# Tuning a helical minibinder against the protease Prp

The target is the ribosomal processing cysteine protease Prp from Erysipelothrix sp.: MVKVEVNQNKNRIVSIHISGHAYSADPGFDLVCAAVSSIGVGTLNALDELAHDDYDLVLIESDDPVIEIKEKNSNSVGNIVLETMLIQLKTLQESHPEHITIHTRR

The starting design is a 70-residue minibinder: HSGVLSEEQQVAIADAFDYLQVADFRRRQLERLRGDDDDDEEEEEILEILLRNRYEDALEALEKVLEEAQ

Backbone model:
């Protein structure tokens, strides 16, 4: 099960944490994990290029992988990138509800 | 028929793309580290290994796709 934790402050995304996208040798789940990783690492690269100084970007490549993005400073470009990431994850979750959970906290 | 990929081929292609994106992330980290005068030789060596491994992983995944196309 892929777990997406979203923290918001006054309708701004301040962090996203992704875990559970570990390879399972089940092709159906492994495709979902690859899609999640593609969205997450793609977003890491976008923020690194567009808003590096305003975000903490974490990638853990172990058997328990983690993708984590935390806002350090307000950045309107970065916030749009994060909103785009969440839209993509929600779209994927809608197609694969048995594999992805998304929890949003204020 | 030749445009239809098996599930294993689809996973392998997706994995190759992910490996390349991870490599790109590590390459940026490495470039920033090398532009800094701080003593980070151990971190630089770790990043170089991670970067090389992901390129190798991507090549292995793509090679697997080509072998299954035979």
């Amino acid at each position: 099960m892929v777990k997406v934790e979203v923290n918001q402050n006054k309708n701004r995304i301040v962090s996203i944490h992704i875990s559970g996208h570990a390879y399972s040798a089940d092709p159906g789940f492994d495709l979902v994990c690859a899609a999640v990783s593609s969205i997450g690492v793609g977003t890491l690269n976008a923020l690194d290029e567009l808003a590096h100084d305003d975000y903490d970007l974490v990638l853990i490549e172990s058997d328990d992988p983690v993708i984590e993005i935390k806002e350090k400073n307000s950045n309107s470009v970065g916030n749009i990138v994060l909103e785009t990431m969440l839209i993509q994850l929600k779209t994927l979750q809608e197609s694969h509800p048995e594999h992805i959970t998304i929890h949003t906290r204020r | 028929h030749s445009g239809v990929l098996s599930e294993e081929q689809q996973v392998a292609i997706a994995d190759a793309f992910d490996y390349l994106q991870v490599a790109d992330f590590r390459r940026r980290q490495l470039e920033r580290l090398r532009g800094d005068d701080d003593d980070d030789e151990e971190e630089e060596e770790i990043l170089e290994i991670l970067l090389r491994n992901r390129y190798e992983d991507a090549l292995e995944a793509l090679e697997k796709v080509l072998e299954e196309a035979q």

The site is largely helical, running from target Pro27 and Leu31 past Ala34, Ser38 and Val41 to Asn45, Asp48, Glu49 and His52. Beside it lie target Leu57 and Leu59, on a strand, and Glu61, in a loop. The binder lays its first helix along this surface, while its second reaches toward Glu61.

All structures and binding effects described here are computed, and none has been measured at the bench. Each step mutates the best design so far, called the reference, and is judged against it.

## 1. V22L

Binder Val22 sits in the first helix, against target Val41, Leu59 and Glu61. With leucine there, predicted affinity falls. The longer side chain meets the same three residues, so the contacts offer no clear explanation; its shape may simply fit less comfortably.

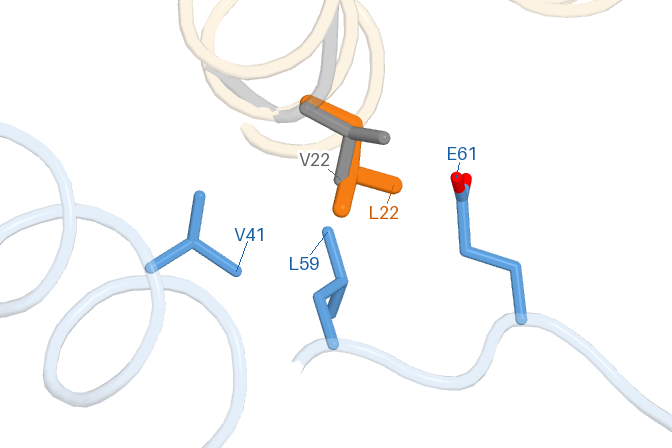
V22L beside target Val41, Leu59 and Glu61, with the old side chain in gray, the new one in orange and target residues in blue. The close-ups each come from a single predicted structure, whose polar contacts are dashed; the discussion ignores those that don't recur across predictions.

## 2. E7A + D18Y + R54F

Binder Glu7 rests on target Pro27. Binder Asp18 lies against target Ala34, Ser37 and Ser38, hydrogen-bonding to the Ser38 backbone, and Arg54, on the second helix, forms a salt bridge with target Glu61.

The combination is predicted to be severely damaging, and the binder can no longer be placed reliably. Tyrosine may be too bulky so close to the target helix, and phenylalanine cannot pair with a carboxylate, but no single mutation can be blamed.

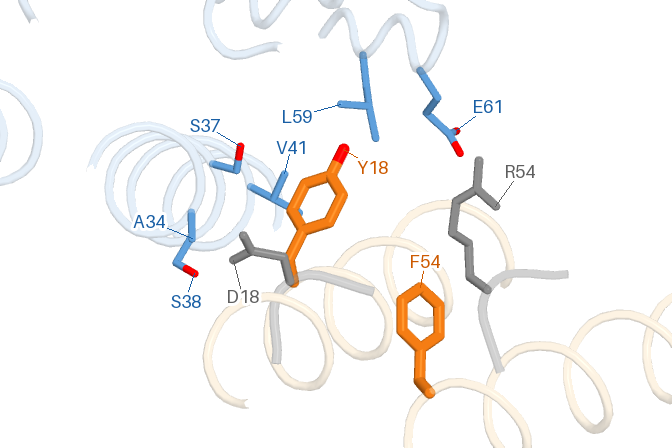
D18Y and R54F, with target Ala34, Ser37, Ser38, Val41, Leu59 and Glu61.

## 3. L59A

The binder's own Leu59, in its second helix, has no lasting contact with the target. Trimming it is predicted to be tolerated. Alanine makes no steady contact either, as fits a position outside the interface, and the reference is unchanged.

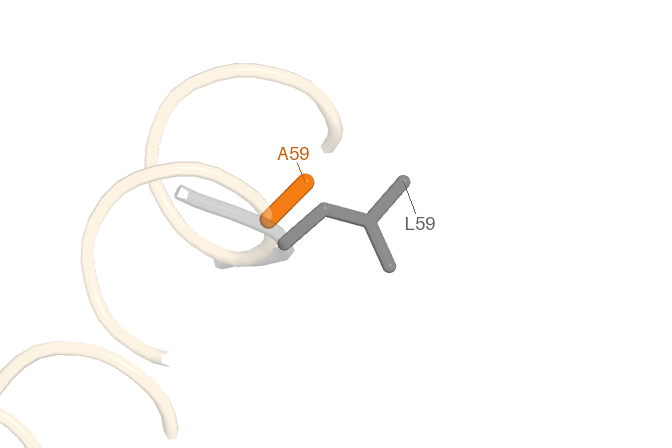
L59A in the binder, with no target residue near enough to be drawn.

## 4. R32Q

Binder Arg32 forms a salt bridge with target Asp48 and leans on target His52. The glutamine variant underperforms in silico. It hydrogen-bonds to Asp48 but gives up the charge pair and the His52 contact, which probably accounts for the drop. Farther away, binder Asp18 gains a hydrogen bond to target Ser37 and binder Gln21 loses one to target Ser38.

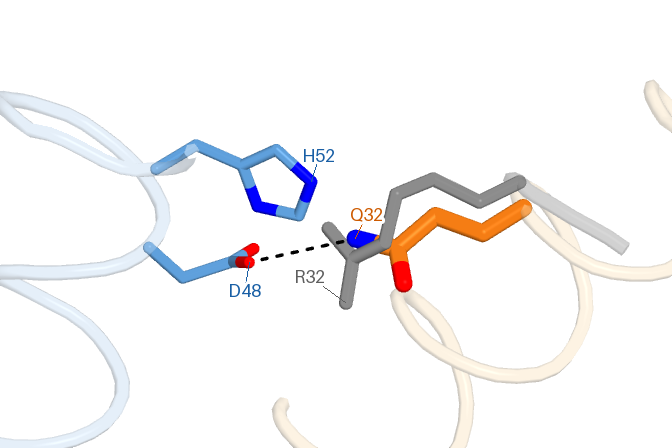
R32Q next to target Asp48 and His52.

## 5. R28L

Binder Arg28 hydrogen-bonds to target Asn45 and makes salt bridges with target Asp48 and Glu49. Predicted affinity falls when it becomes leucine. The new residue still touches Asp48, but all the polar interactions are gone, and binder Asp18 and Gln21 shift as in step 4. A hydrocarbon side chain is probably a poor partner for this acidic patch.

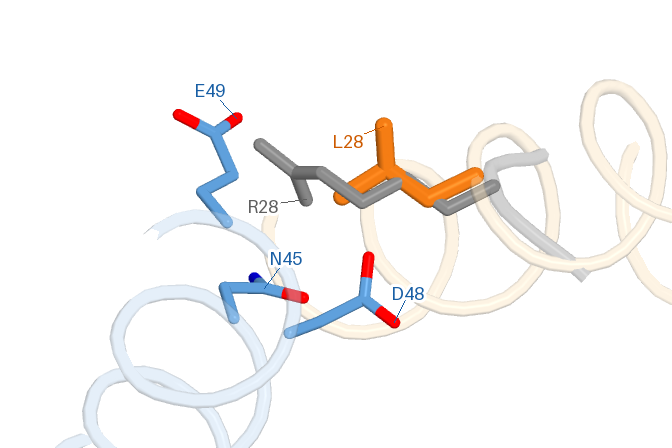
R28L among target Asn45, Asp48 and Glu49.

## 6. F17Y + R32E + L50A

Binder Phe17 rests against target Ser38, Arg32 engages target Asp48 and His52, and Leu50, in the second helix, just brushes target Glu61. Together the mutations are predicted to be damaging.

Tyr17 keeps the Ser38 contact, Ala50 falls out of reach, and the Asp18 and Gln21 shift recurs in the binder. Glu32 hydrogen-bonds to His52 but puts a negative charge beside Asp48. That repulsion is a plausible cause, consistent with step 4, though it is not isolated here.

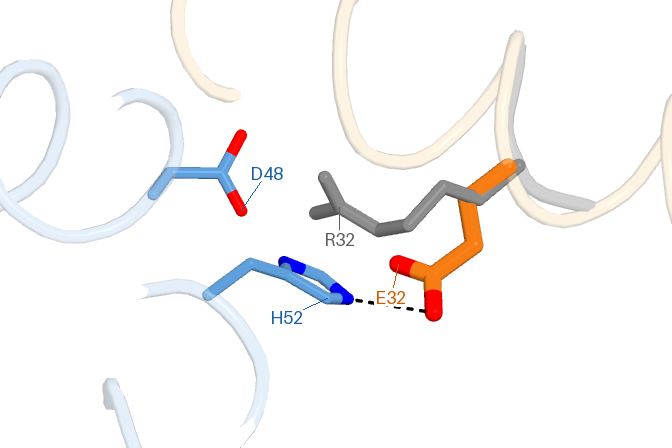
R32E with target Asp48 and His52.

## 7. R26M

Binder Arg26 lies along target Leu59, hydrogen-bonds to its backbone and forms a salt bridge with target Glu61. With methionine, predicted affinity falls steeply and no convincing bound arrangement emerges. Methionine is long and flexible like arginine but cannot donate a side-chain hydrogen bond, which suggests that this position needs a polar link to the target.

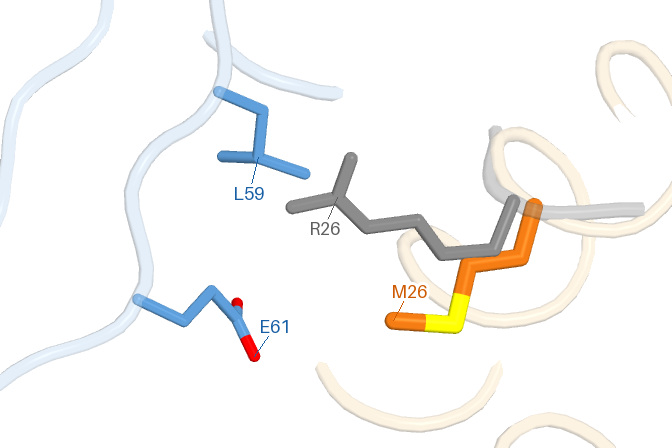
R26M near target Leu59 and Glu61.

## 8. D18V

Binder Asp18 is the residue lying against target Ala34, Ser37 and Ser38, with a hydrogen bond to the Ser38 backbone. Valine outperforms it in silico, and D18V is carried into a new reference.

Val18 touches the same three residues without the hydrogen bond, and binder Gln21 now also settles against Ser38. Burying a carboxylate against small, uncharged residues probably costs more in lost hydration than the bond repays, whereas valine covers them without that penalty.

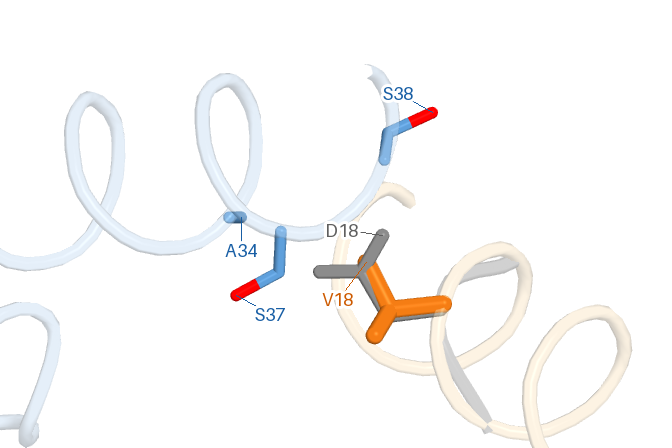
D18V against target Ala34, Ser37 and Ser38.

## 9. R54N

Binder Arg54 reaches from the second helix to form its salt bridge with target Glu61. Asparagine leaves predicted affinity about level, so the mutation is not adopted at this step. Asn54 hydrogen-bonds to Glu61, and a neutral donor seems sufficient, perhaps because binder Arg26 already supplies a countercharge.

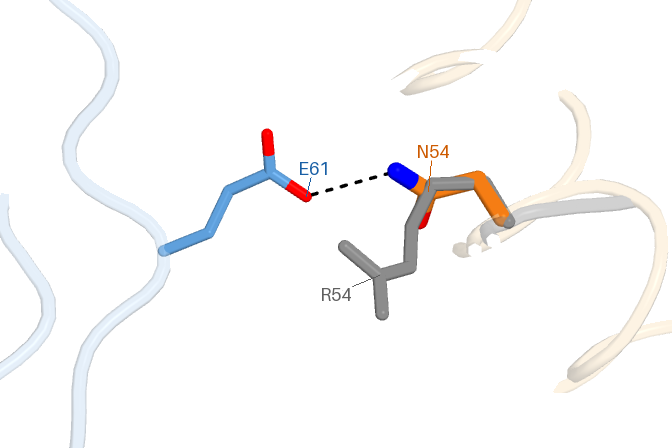
R54N and target Glu61.

## 10. V22R + D24R + Q29N

Binder Val22 contacts target Val41, Leu59 and Glu61, Asp24 grazes target Asn45, and Gln29 has no regular partner on the target. This variant underperforms badly in silico.

Arg22 keeps valine's contacts and adds a salt bridge to Glu61. Arg24 lies against Asn45 and pairs with target Glu49, while Asn29 stays clear of the target. Binder Arg28 still touches Glu49 but loses its salt bridge there and its hydrogen bond to Asn45, and binder Gln21 loses its bond to the target Ser38 backbone.

The contacts alone do not explain so large a drop. Binder arginines 22, 26 and 54 may crowd one another around Glu61, or asparagine, a poor helix former, may unsettle the first helix.

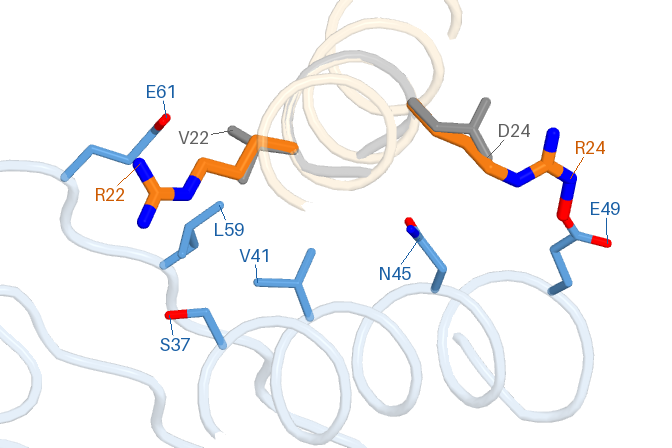
V22R and D24R, with target Ser37, Val41, Asn45, Glu49, Leu59 and Glu61.

## 11. R26H

Binder Arg26 ties the first helix to target Leu59 and Glu61. Histidine is predicted to be tolerated, and the reference stays as it is. His26 hydrogen-bonds to Glu61, although the Leu59 contacts and the salt bridge disappear, as does the bond from binder Arg28 to target Asn45. Set beside methionine in step 7, this suggests that a polar link to Glu61 matters more than arginine itself.

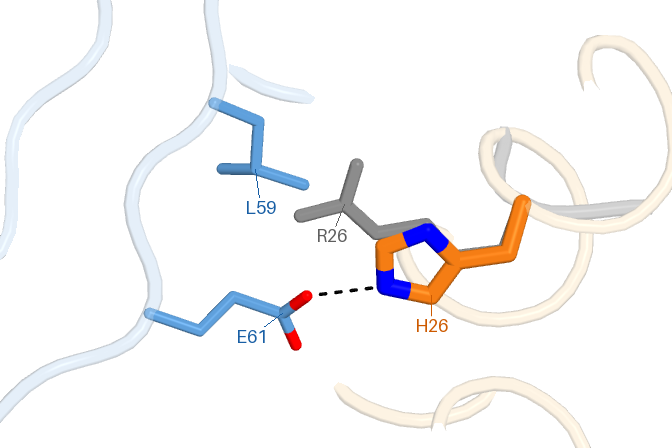
R26H beside target Leu59 and Glu61.

## 12. E8L

Binder Glu8, near the start of the first helix, makes no persistent target contact. Predicted affinity hardly moves with leucine, and the mutation is not kept. Leu8 only skims target Pro27, probably burying too little surface to matter.

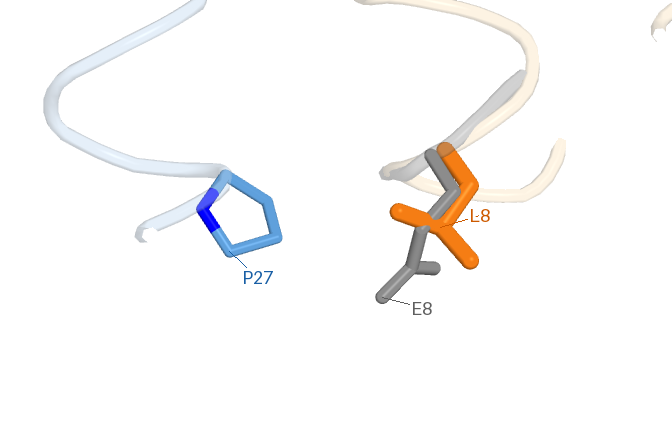
E8L near target Pro27.

## 13. V11Y + A14V + L50N

Binder Val11 sits against target Asp30 and Leu31. Binder Ala14 lightly touches target Leu31 and Ala34, and Leu50 does the same with target Glu61. The set is predicted to be damaging.

Tyr11 keeps Leu31 but trades Asp30 for target Phe29, Val14 presses on Ala34, and Asn50 has no steady contact. Binder Glu7 also comes away from target Pro27. The added bulk may nudge this end of the helix out of place, though the individual effects cannot be separated.

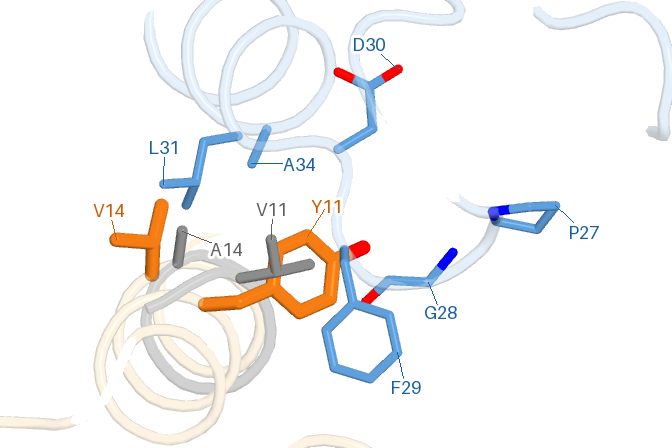
V11Y and A14V beside target Pro27 through Leu31 and Ala34.

## 14. E7A + F25Y + R26M

Binder Glu7 touches target Pro27, and Arg26 holds target Leu59 and Glu61. Binder Phe25 nestles among target Leu44, Leu57 and Leu59, with a backbone hydrogen bond to target Asn45. Predicted affinity falls sharply for the triple mutant.

Ala7 still meets Pro27, and Tyr25 keeps the three leucines but lacks the Asn45 bond. Met26 makes only glancing contact with Glu61, and binder Arg28 loses its salt bridge to target Asp48. R26M was very costly alone in step 7 and is the likeliest cause, so little can be concluded about the other two.

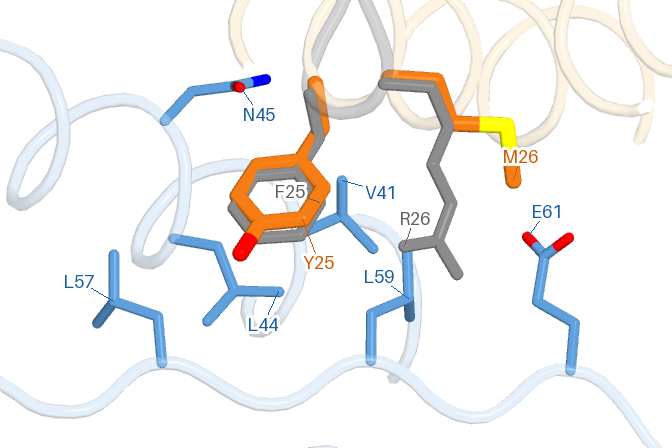
F25Y and R26M, with target Val41, Leu44, Asn45, Leu57, Leu59 and Glu61.

## 15. F17M + R32N + R54M

In the reference, binder Phe17 touches target Ser38 and Arg54 pairs with target Glu61. Binder Arg32 makes its salt bridge with target Asp48, along with hydrogen bonds to the Asp48 backbone and to His52.

The mutations are predicted to be highly damaging, leaving the binder's position uncertain. Removing two salt bridges at once is a reasonable explanation, particularly as methionine offers Glu61 no donor, but the change at position 17 may also contribute.

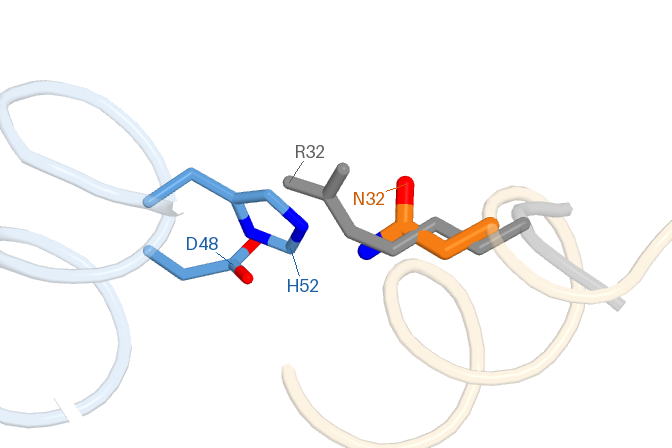
R32N with target Asp48 and His52.

## 16. V22R + D24R + R54N

Binder Val22 lies against target Val41, Leu59 and Glu61, Asp24 just reaches target Asn45, and Arg54 is paired with Glu61. Predicted affinity rises, and all three mutations enter the reference.

Arg22 retains valine's contacts and forms a salt bridge with Glu61, which also accepts a hydrogen bond from Asn54. Arg24 rests on Asn45 and pairs with target Glu49. Binder Gln21 and Arg28 give up the same bonds as in step 10.

The two arginines thus make the same contacts in both steps, with opposite outcomes. Here the binder keeps Gln29 and gives up Arg54. R54N was neutral alone, but it may relieve charge crowding once Arg22 arrives; alternatively, Q29N may have been the earlier liability. These variants cannot distinguish the two explanations.

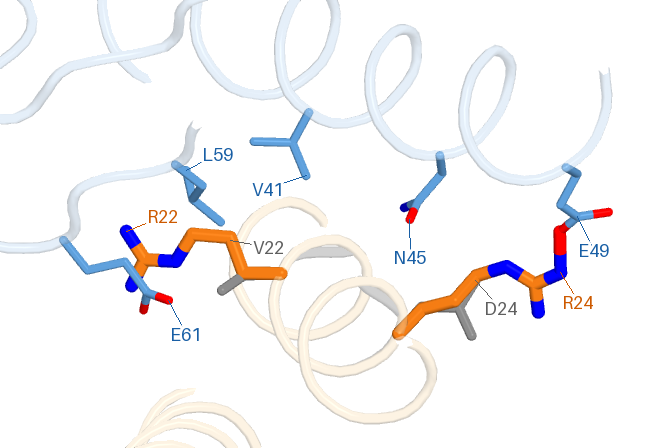
V22R and D24R, with target Val41, Asn45, Glu49, Leu59 and Glu61.

## The resulting design

The best design overall carries D18V + V22R + D24R + R54N. It far outperforms the start in silico, and its interface is predicted with confidence.

Its sequence is: HSGVLSEEQQVAIADAFVYLQRARFRRRQLERLRGDDDDDEEEEEILEILLRNNYEDALEALEKVLEEAQ

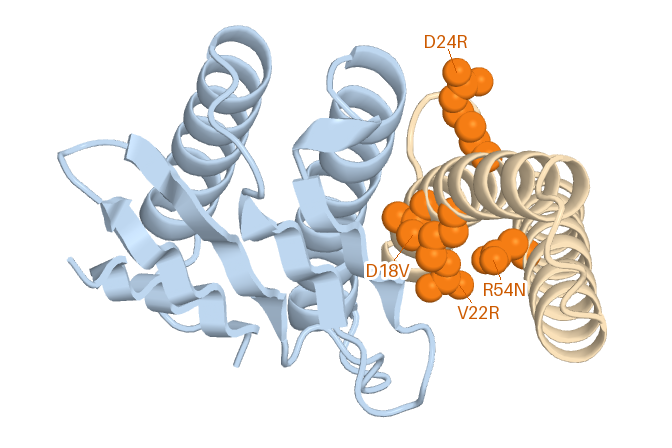
The whole final complex, with the target in pale blue, the binder in pale orange and side chains that differ from the start as orange spheres.

## What Prp asks of a binder

The predictions favor a helix with nonpolar side chains over the uncharged parts of the site. Binder Val18 covers target Ala34, Ser37 and Ser38, and is the only mutation predicted to help on its own. Binder Val11 meets target Pro27, Asp30 and Leu31, and Phe25 sits among the target's three leucines. Binder Gln21 adds hydrogen bonds to target Ser38, Gly42 and Asn45, although its role, like that of Phe25, is inferred from contacts.

Toward the acidic residues, the predictions favor positive charges and hydrogen-bond donors. Binder Arg28 and Arg32 serve target Asp48, and Arg24 serves target Glu49. Target Glu61 takes a donor at binder position 26, either arginine or histidine, and is joined in the best design by Arg22 and Asn54. The arginines at 22 and 24 are favored only as a set with Asn54 and with Gln29 retained.

The predictions disfavor methionine at binder position 26, leucine at 22 or 28, and loss of the positive charge at 32. More tentatively, since the evidence comes from combined mutations, they argue against extra bulk at 11, 14 and 18, a nonpolar residue at 54, and three arginines converging on target Glu61.